Researcher: The target is the immunity protein Imm1 from Actinomycetes.

Target sequence: MRAVFDFESGRSPLLVSTHDELSELVARVIALSEGETIPSIVEIGVDAENPYAFPALQAGIGPESGFVYELWNPSRATAGDPEAGGTVLFDYSAHAQEIPARHVVPLSTVRSVLTAYLDHGGFIPADFPALQVVED

Starting minibinder: MRRYKFVQREDGTIVAVPSSNKELIESLGNQGYRVVARVSSDDPEEELLSWVEFRGFEPVSKEVDEDEGIVVVKVRPVER

Modeller: All structures and binding changes here are computed predictions for each variant, not measurements.

Researcher: What does Glu46→Arg + Ser50→Asp do in the binder's second helix?

Modeller: It is predicted to be neutral, so the starting design remains the incumbent. Arg46 loses the hydrogen bond to target His95, while Asp50 bonds to that histidine instead of the target's Ser93 backbone. The changes may offset each other.

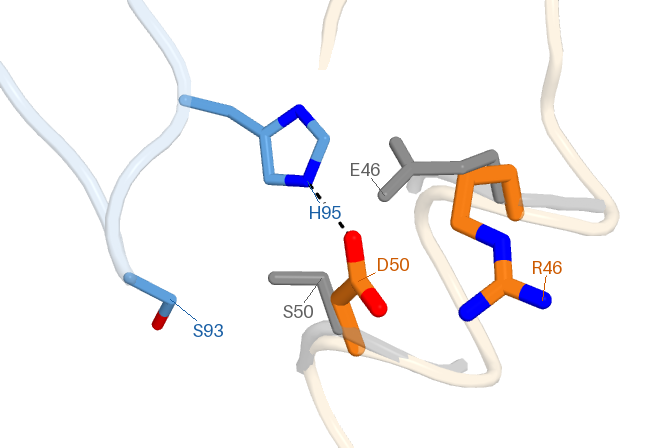
Ser50→Asp + Glu46→Arg near target Ser93 and His95, with old side chains gray, new ones orange and target residues blue. Dashes in these pictures mark polar contacts in a single prediction; the text goes by what most predictions agree on, which may be fewer bonds.

Researcher: And Arg3→Leu + Glu47→Met + Phe54→Met + Val78→Ala?

Modeller: This mutant outperforms in silico and becomes the incumbent. In the second helix, Met47 trades hydrogen bonds for packing against target Tyr92 and His95, whose rings suit a flexible, nonpolar chain. Met54 touches less than phenylalanine did, and positions 3 and 78 contribute little contact. No single mutation can be credited.

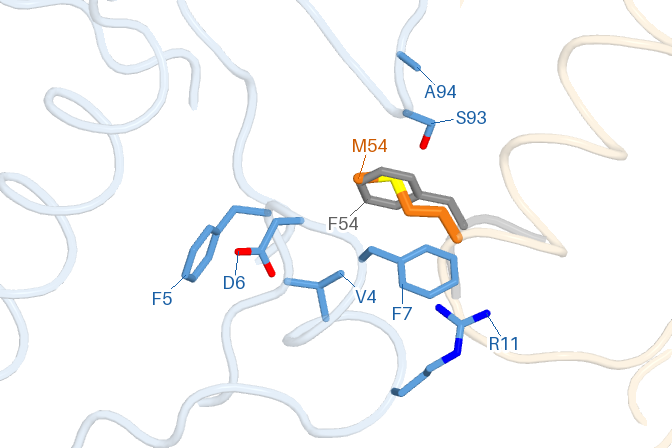
Phe54→Met near target Asp6, Phe7 and Ser93.

Researcher: What about Val35→Ser + Arg38→Phe, in the third strand?

Modeller: That is predicted to be deleterious. Phe38 keeps the backbone bond to target Gln58 and the packing on target Tyr69, and Ser35, like valine, only grazes target Leu71. Removing a positive charge near the target's acidic tail may matter.

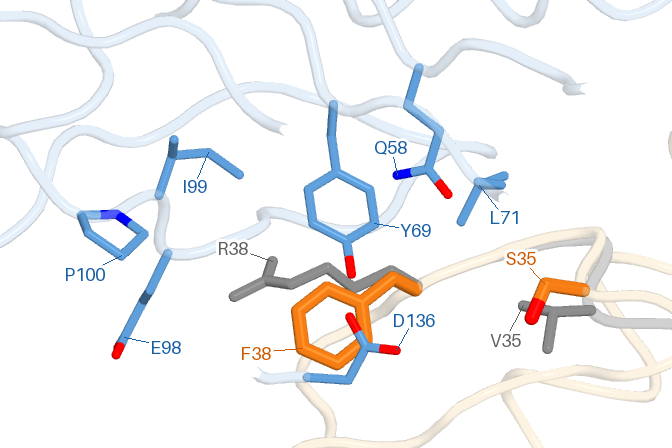
Arg38→Phe + Val35→Ser near target Gln58, Tyr69 and Leu71.

Researcher: How does Met1→Lys + Trp51→Tyr fare?

Modeller: It is predicted to be tolerated, without displacing the incumbent. Tyr51, in the second helix, still lies against target Tyr92 but hydrogen-bonds to target Glu43 instead. At the N-terminus, Lys1 swaps contact with target Glu98 for a bond to the target's Ala96 backbone.

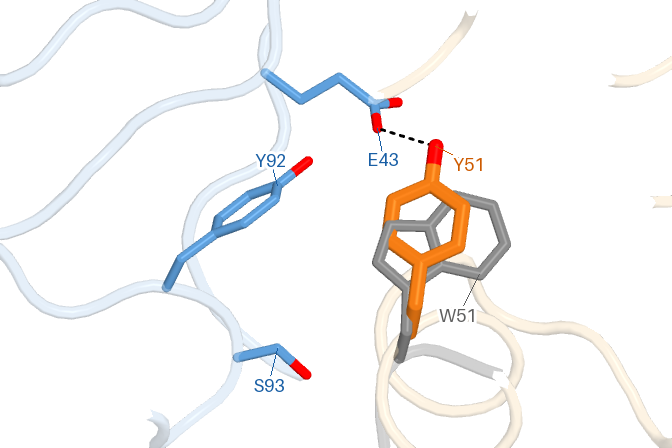
Trp51→Tyr near target Glu43, Tyr92 and Ser93.

Researcher: And Gln8→Met + Trp51→Arg?

Modeller: The pair is predicted to be advantageous and is carried forward. Arg51 retains the hydrogen bond to target Tyr92 and adds a salt bridge to target Glu43, a plausible source of the gain. Met8, in the first strand, still touches target Tyr52 but no longer bonds to it.

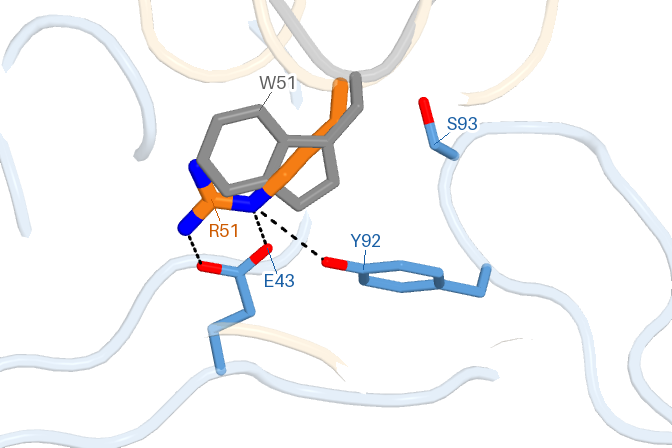
Trp51→Arg near target Glu43, Tyr92 and Ser93.

Researcher: What happens with Met8→Leu + Ala37→Trp + Arg51→Val + Met54→Phe?

Modeller: We expect a weaker binder. Leu8 stays against target Tyr52, Trp37 reaches target Glu43 from the third strand, and Phe54 spreads over more surface. Those additions apparently cannot compensate for Val51 giving up the salt bridge.

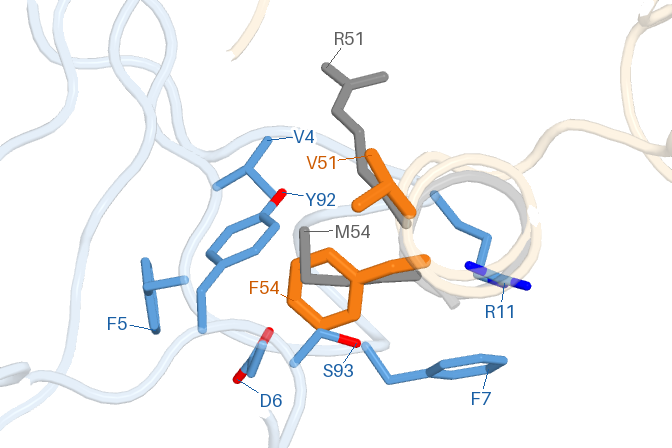
Met54→Phe + Arg51→Val near target Phe7, Tyr92 and Ser93.

Researcher: Consider Glu10→Pro + Ser40→Val + Arg51→Phe + Gly69→Glu.

Modeller: It underperforms in silico. Phe51 rests on target Tyr92 but cannot pair with a charge. Pro10, in a loop, loses a hydrogen bond to target Asn50, and Val40, in the third strand, loses one to the target's Glu98 backbone. Position 69 stays off the interface.

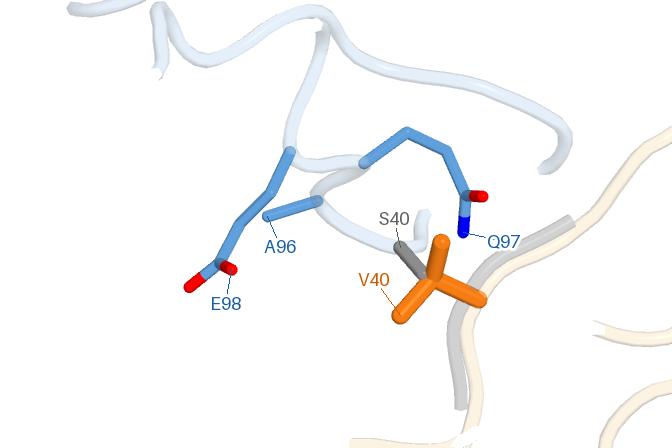
Ser40→Val near target Ala96, Gln97 and Glu98.

Researcher: How about Arg51→Asn + Glu53→Leu?

Modeller: The effect is predicted to be damaging. Asn51 hydrogen-bonds to target Tyr92 and Ser93, and nearby Leu53 settles against target Phe7. But asparagine is short and uncharged, and losing the bridge to target Glu43 probably outweighs these contacts.

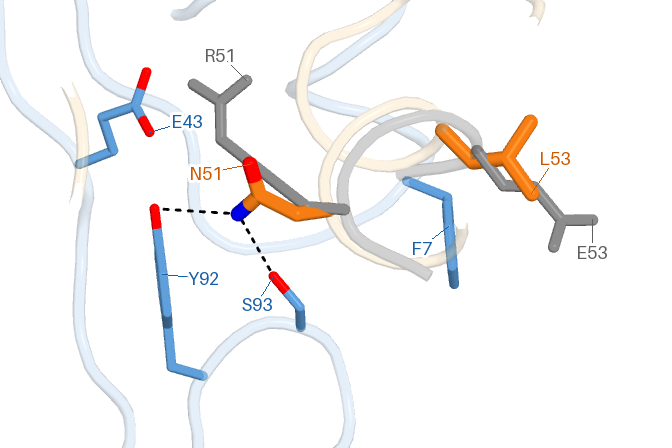
Arg51→Asn + Glu53→Leu near target Phe7, Glu43, Tyr92 and Ser93.

Researcher: What of Val35→Glu + Arg38→Gln?

Modeller: A much weaker binder is expected. The contacts don't explain it, since both positions keep theirs and Gln38 even adds a hydrogen bond to target Tyr69. Both mutations make the strand more negative, which may suit this acidic target poorly.

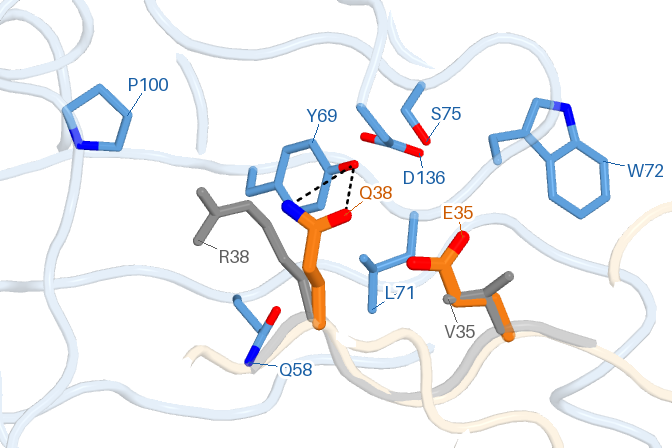
Arg38→Gln + Val35→Glu near target Gln58, Tyr69 and Leu71.

Researcher: And Val35→Ile + Ser40→Leu + Arg55→Ala + Gly56→Ile?

Modeller: This mutant is predicted to be deleterious. Ala55, ending the second helix, drops another salt bridge to target Glu43, and Leu40 touches target Glu98 without serine's hydrogen bond. Ile35 stays on target Leu71, and Ile56 meets target Arg11. The lost polar contacts may be responsible.

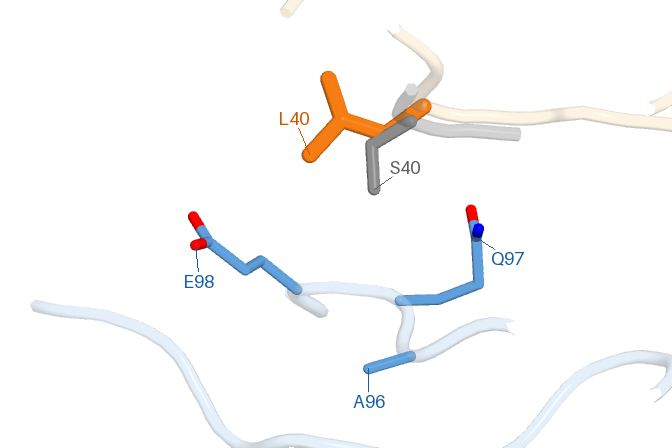
Ser40→Leu near target Ala96, Gln97 and Glu98.

Researcher: What does Ser50→Asn + Met54→Trp do?

Modeller: It comes out neutral in the predictions, so the incumbent stays. Asn50 keeps a bond to the target's Ser93 backbone and adds one to target His95, while Trp54 extends to target Asp6 and Phe7. There seems to be room here, but no reward for filling it.

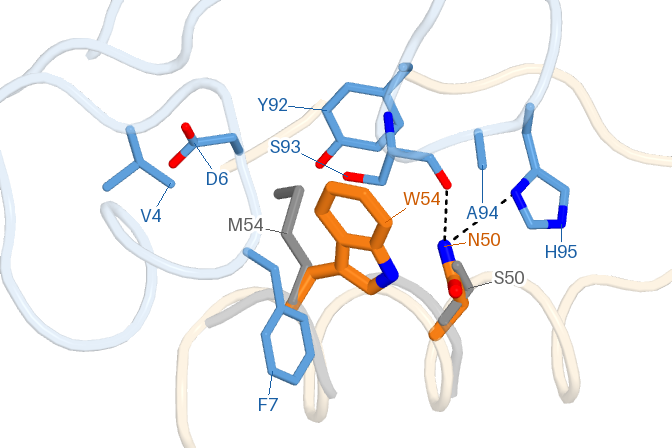
Met54→Trp + Ser50→Asn near target Asp6, Phe7, Ser93 and His95.

Researcher: Take Arg38→Met + Glu46→Asn + Met47→Gln + Arg51→Met.

Modeller: It underperforms badly in silico. Methionine packs at both 38 and 51 but lacks arginine's charge, so the bridge from 51 to target Glu43 disappears. Asn46 loses the bond to target His95, though Gln47 gains one to target Gln97. The damage may be cumulative.

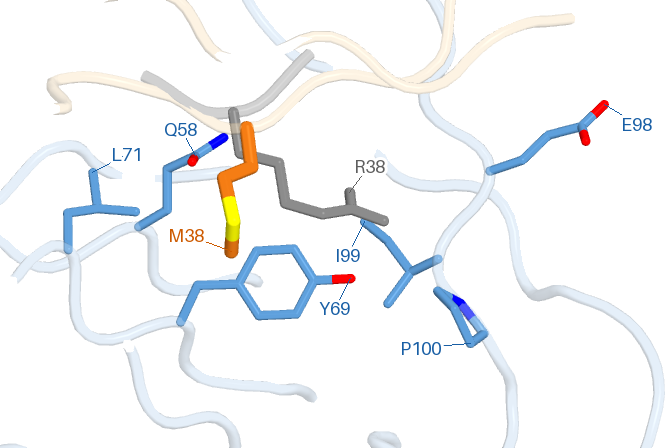
Arg38→Met near target Gln58, Tyr69 and Leu71.

Researcher: And Lys5→Met + Val39→Ser?

Modeller: Binding is expected to weaken. In the first strand, Met5 loses lysine's salt bridge to target Asp136. In the third, Ser39 bonds to target Gln97 but gives up valine's nonpolar contact with target Tyr92. Either loss could contribute.

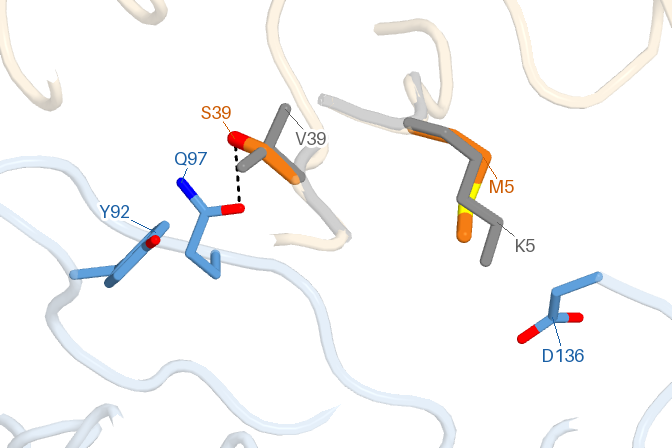
Val39→Ser + Lys5→Met near target Tyr92, Gln97 and Asp136.

Researcher: What about Leu3→Arg + Met8→Gln, restoring two starting residues?

Modeller: That is predicted to be beneficial, giving a new incumbent. Direct contacts explain little: Arg3 only brushes target Glu135 and Asp136, and Gln8 has less contact with target Tyr52 than methionine had. Charge attraction may help, as may a regained bond from binder Arg38 to the target's Glu135 backbone.

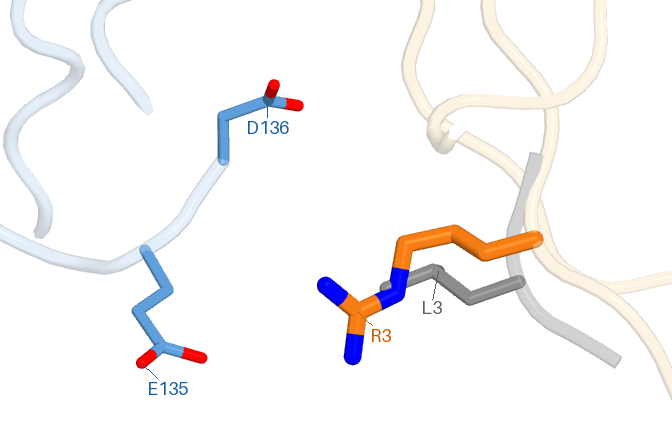
Leu3→Arg near target Glu135 and Asp136.

Researcher: How does Lys22→His + Arg38→Tyr + Glu46→Asp + Met47→His compare?

Modeller: It is predicted to be severely damaging, and the binder shifts on the target. His22, in the first helix, loses a salt bridge to target Asp136, and Tyr38 loses the bond to target Glu135. Asp46 and His47 still contact target His95. Loosening the hold on the acidic tail is a plausible cause.

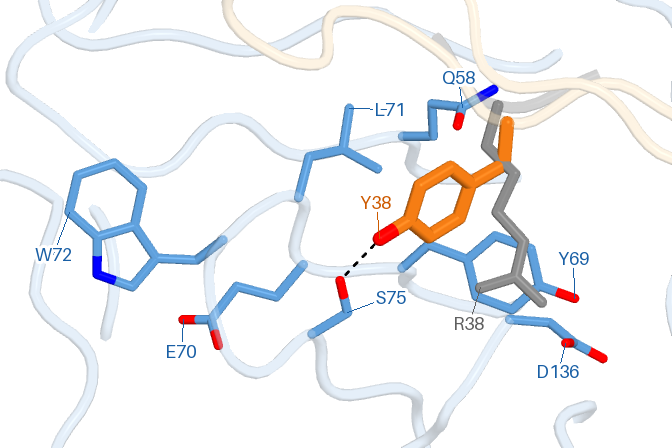
Arg38→Tyr near target Gln58, Tyr69, Leu71 and Ser75.

Researcher: And Ser40→Thr + Gly56→Ala?

Modeller: This one underperforms in silico. Thr40 preserves the backbone bond to target Gln97. Ala56, in the loop after the second helix, touches target Arg11 but loses glycine's backbone bond to it, and binder Arg55 and Phe57 lose their Arg11 contacts too. The loop may need glycine's conformational freedom.

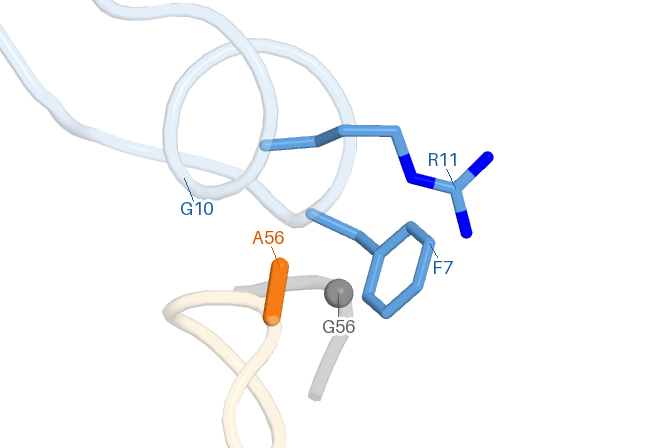
Gly56→Ala near target Phe7, Gly10 and Arg11.

Researcher: What follows from Glu10→Ile + Ala37→Ile?

Modeller: A weaker binder is expected, although Ile10 gains packing on target Asn50 and Tyr52. Ile37 contacts target Tyr92 as alanine did, but binder Phe6 loses that ring and binder Ser50 loses its bond to target Ser93. Extra bulk at 37 may disturb the fit.

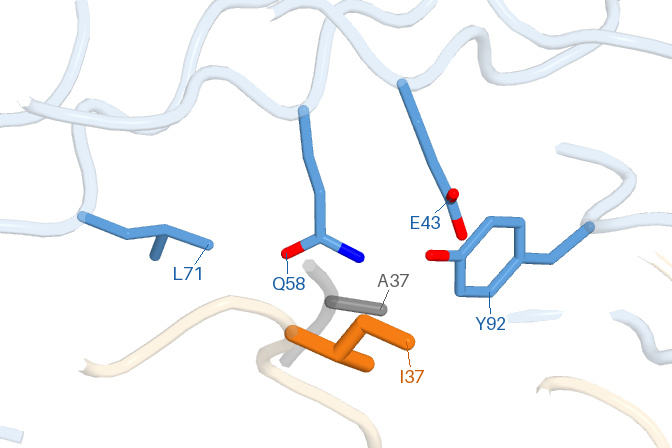
Ala37→Ile near target Glu43, Gln58, Leu71 and Tyr92.

Researcher: Consider Lys22→Glu + Arg51→Lys + Arg55→Ala + Arg80→Lys.

Modeller: The combination is predicted to be strongly deleterious. Lys51 keeps the bridge to target Glu43 but leaves target Tyr92. Glu22 cannot pair with target Asp136, Ala55 loses nearly all of arginine's contacts around the target's first strand and helix, and C-terminal Lys80 leaves target Phe7. The losses probably add up.

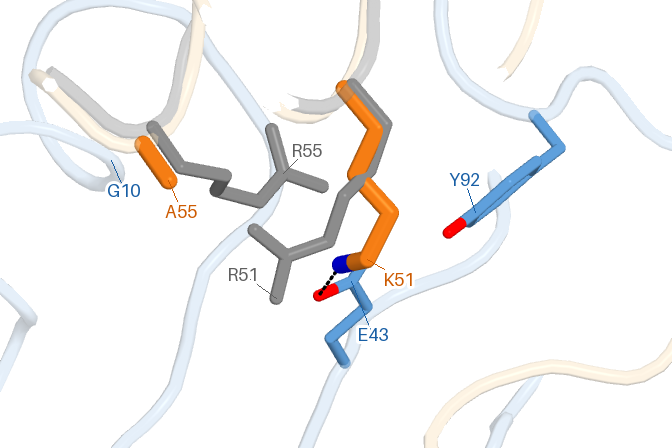
Arg55→Ala + Arg51→Lys near target Gly10, Glu43 and Tyr92, with the old binder overlaid on the new pose.

Researcher: And Arg38→Lys + Val39→Arg?

Modeller: It is expected to bind far more weakly. Lys38 keeps the charge but loses the bond to the target's Glu135 backbone. Arg39 bonds to the target's Tyr92 backbone, yet binder Phe6 and Ala37 lose contact with that residue. Shape seems to matter here as well as charge.

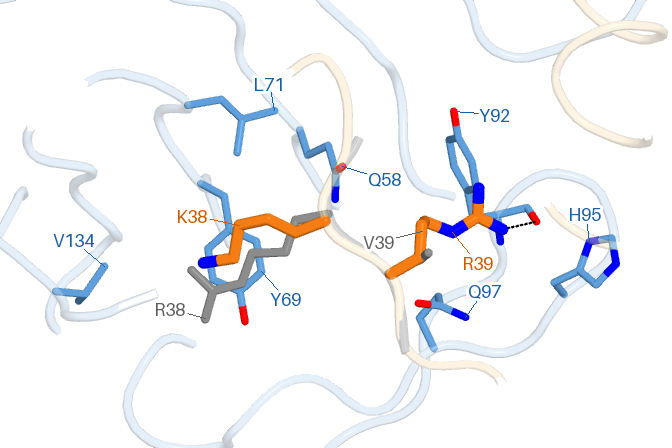
Arg38→Lys + Val39→Arg near target Gln58, Tyr69, Tyr92 and Gln97.

Researcher: Which design is best overall?

Modeller: The incumbent, carrying Glu47→Met + Trp51→Arg + Phe54→Met + Val78→Ala relative to the start. It far outperforms the starting design in silico, with a confidently predicted interface.

Final sequence: MRRYKFVQREDGTIVAVPSSNKELIESLGNQGYRVVARVSSDDPEEMLLSRVEMRGFEPVSKEVDEDEGIVVVKVRPAER

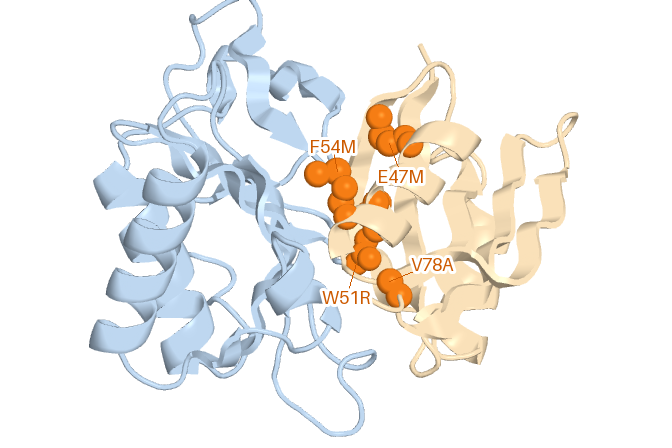
The final complex, target pale blue and binder pale orange, with side chains that differ from the start as orange spheres.

Researcher: What does this target want from a binder?

Modeller: The predictions favor positive side chains facing its acidic groups: Arg51 against target Glu43, Lys5 and Lys22 against target Asp136, and Arg38 lying on target Tyr69 and reaching the Glu135 backbone.

They also favor small, nonpolar Ala37 and Val39 against target Tyr92, with the backbone at 38 and 40 bonding to target Gln58 and Gln97. Glu46 and Met47 meet target His95, while Arg55 and Gly56 hold the region around target Arg11. Positions 50 and 54 appear more permissive.

Avoid replacing Arg38 or Arg51, even with lysine, removing the lysines facing the target's tail, or enlarging positions 37, 40 and 56. These mutations were always combined with others, so individual blame remains an inference, but added nonpolar contact repeatedly failed to make up for lost charge pairs in the predictions.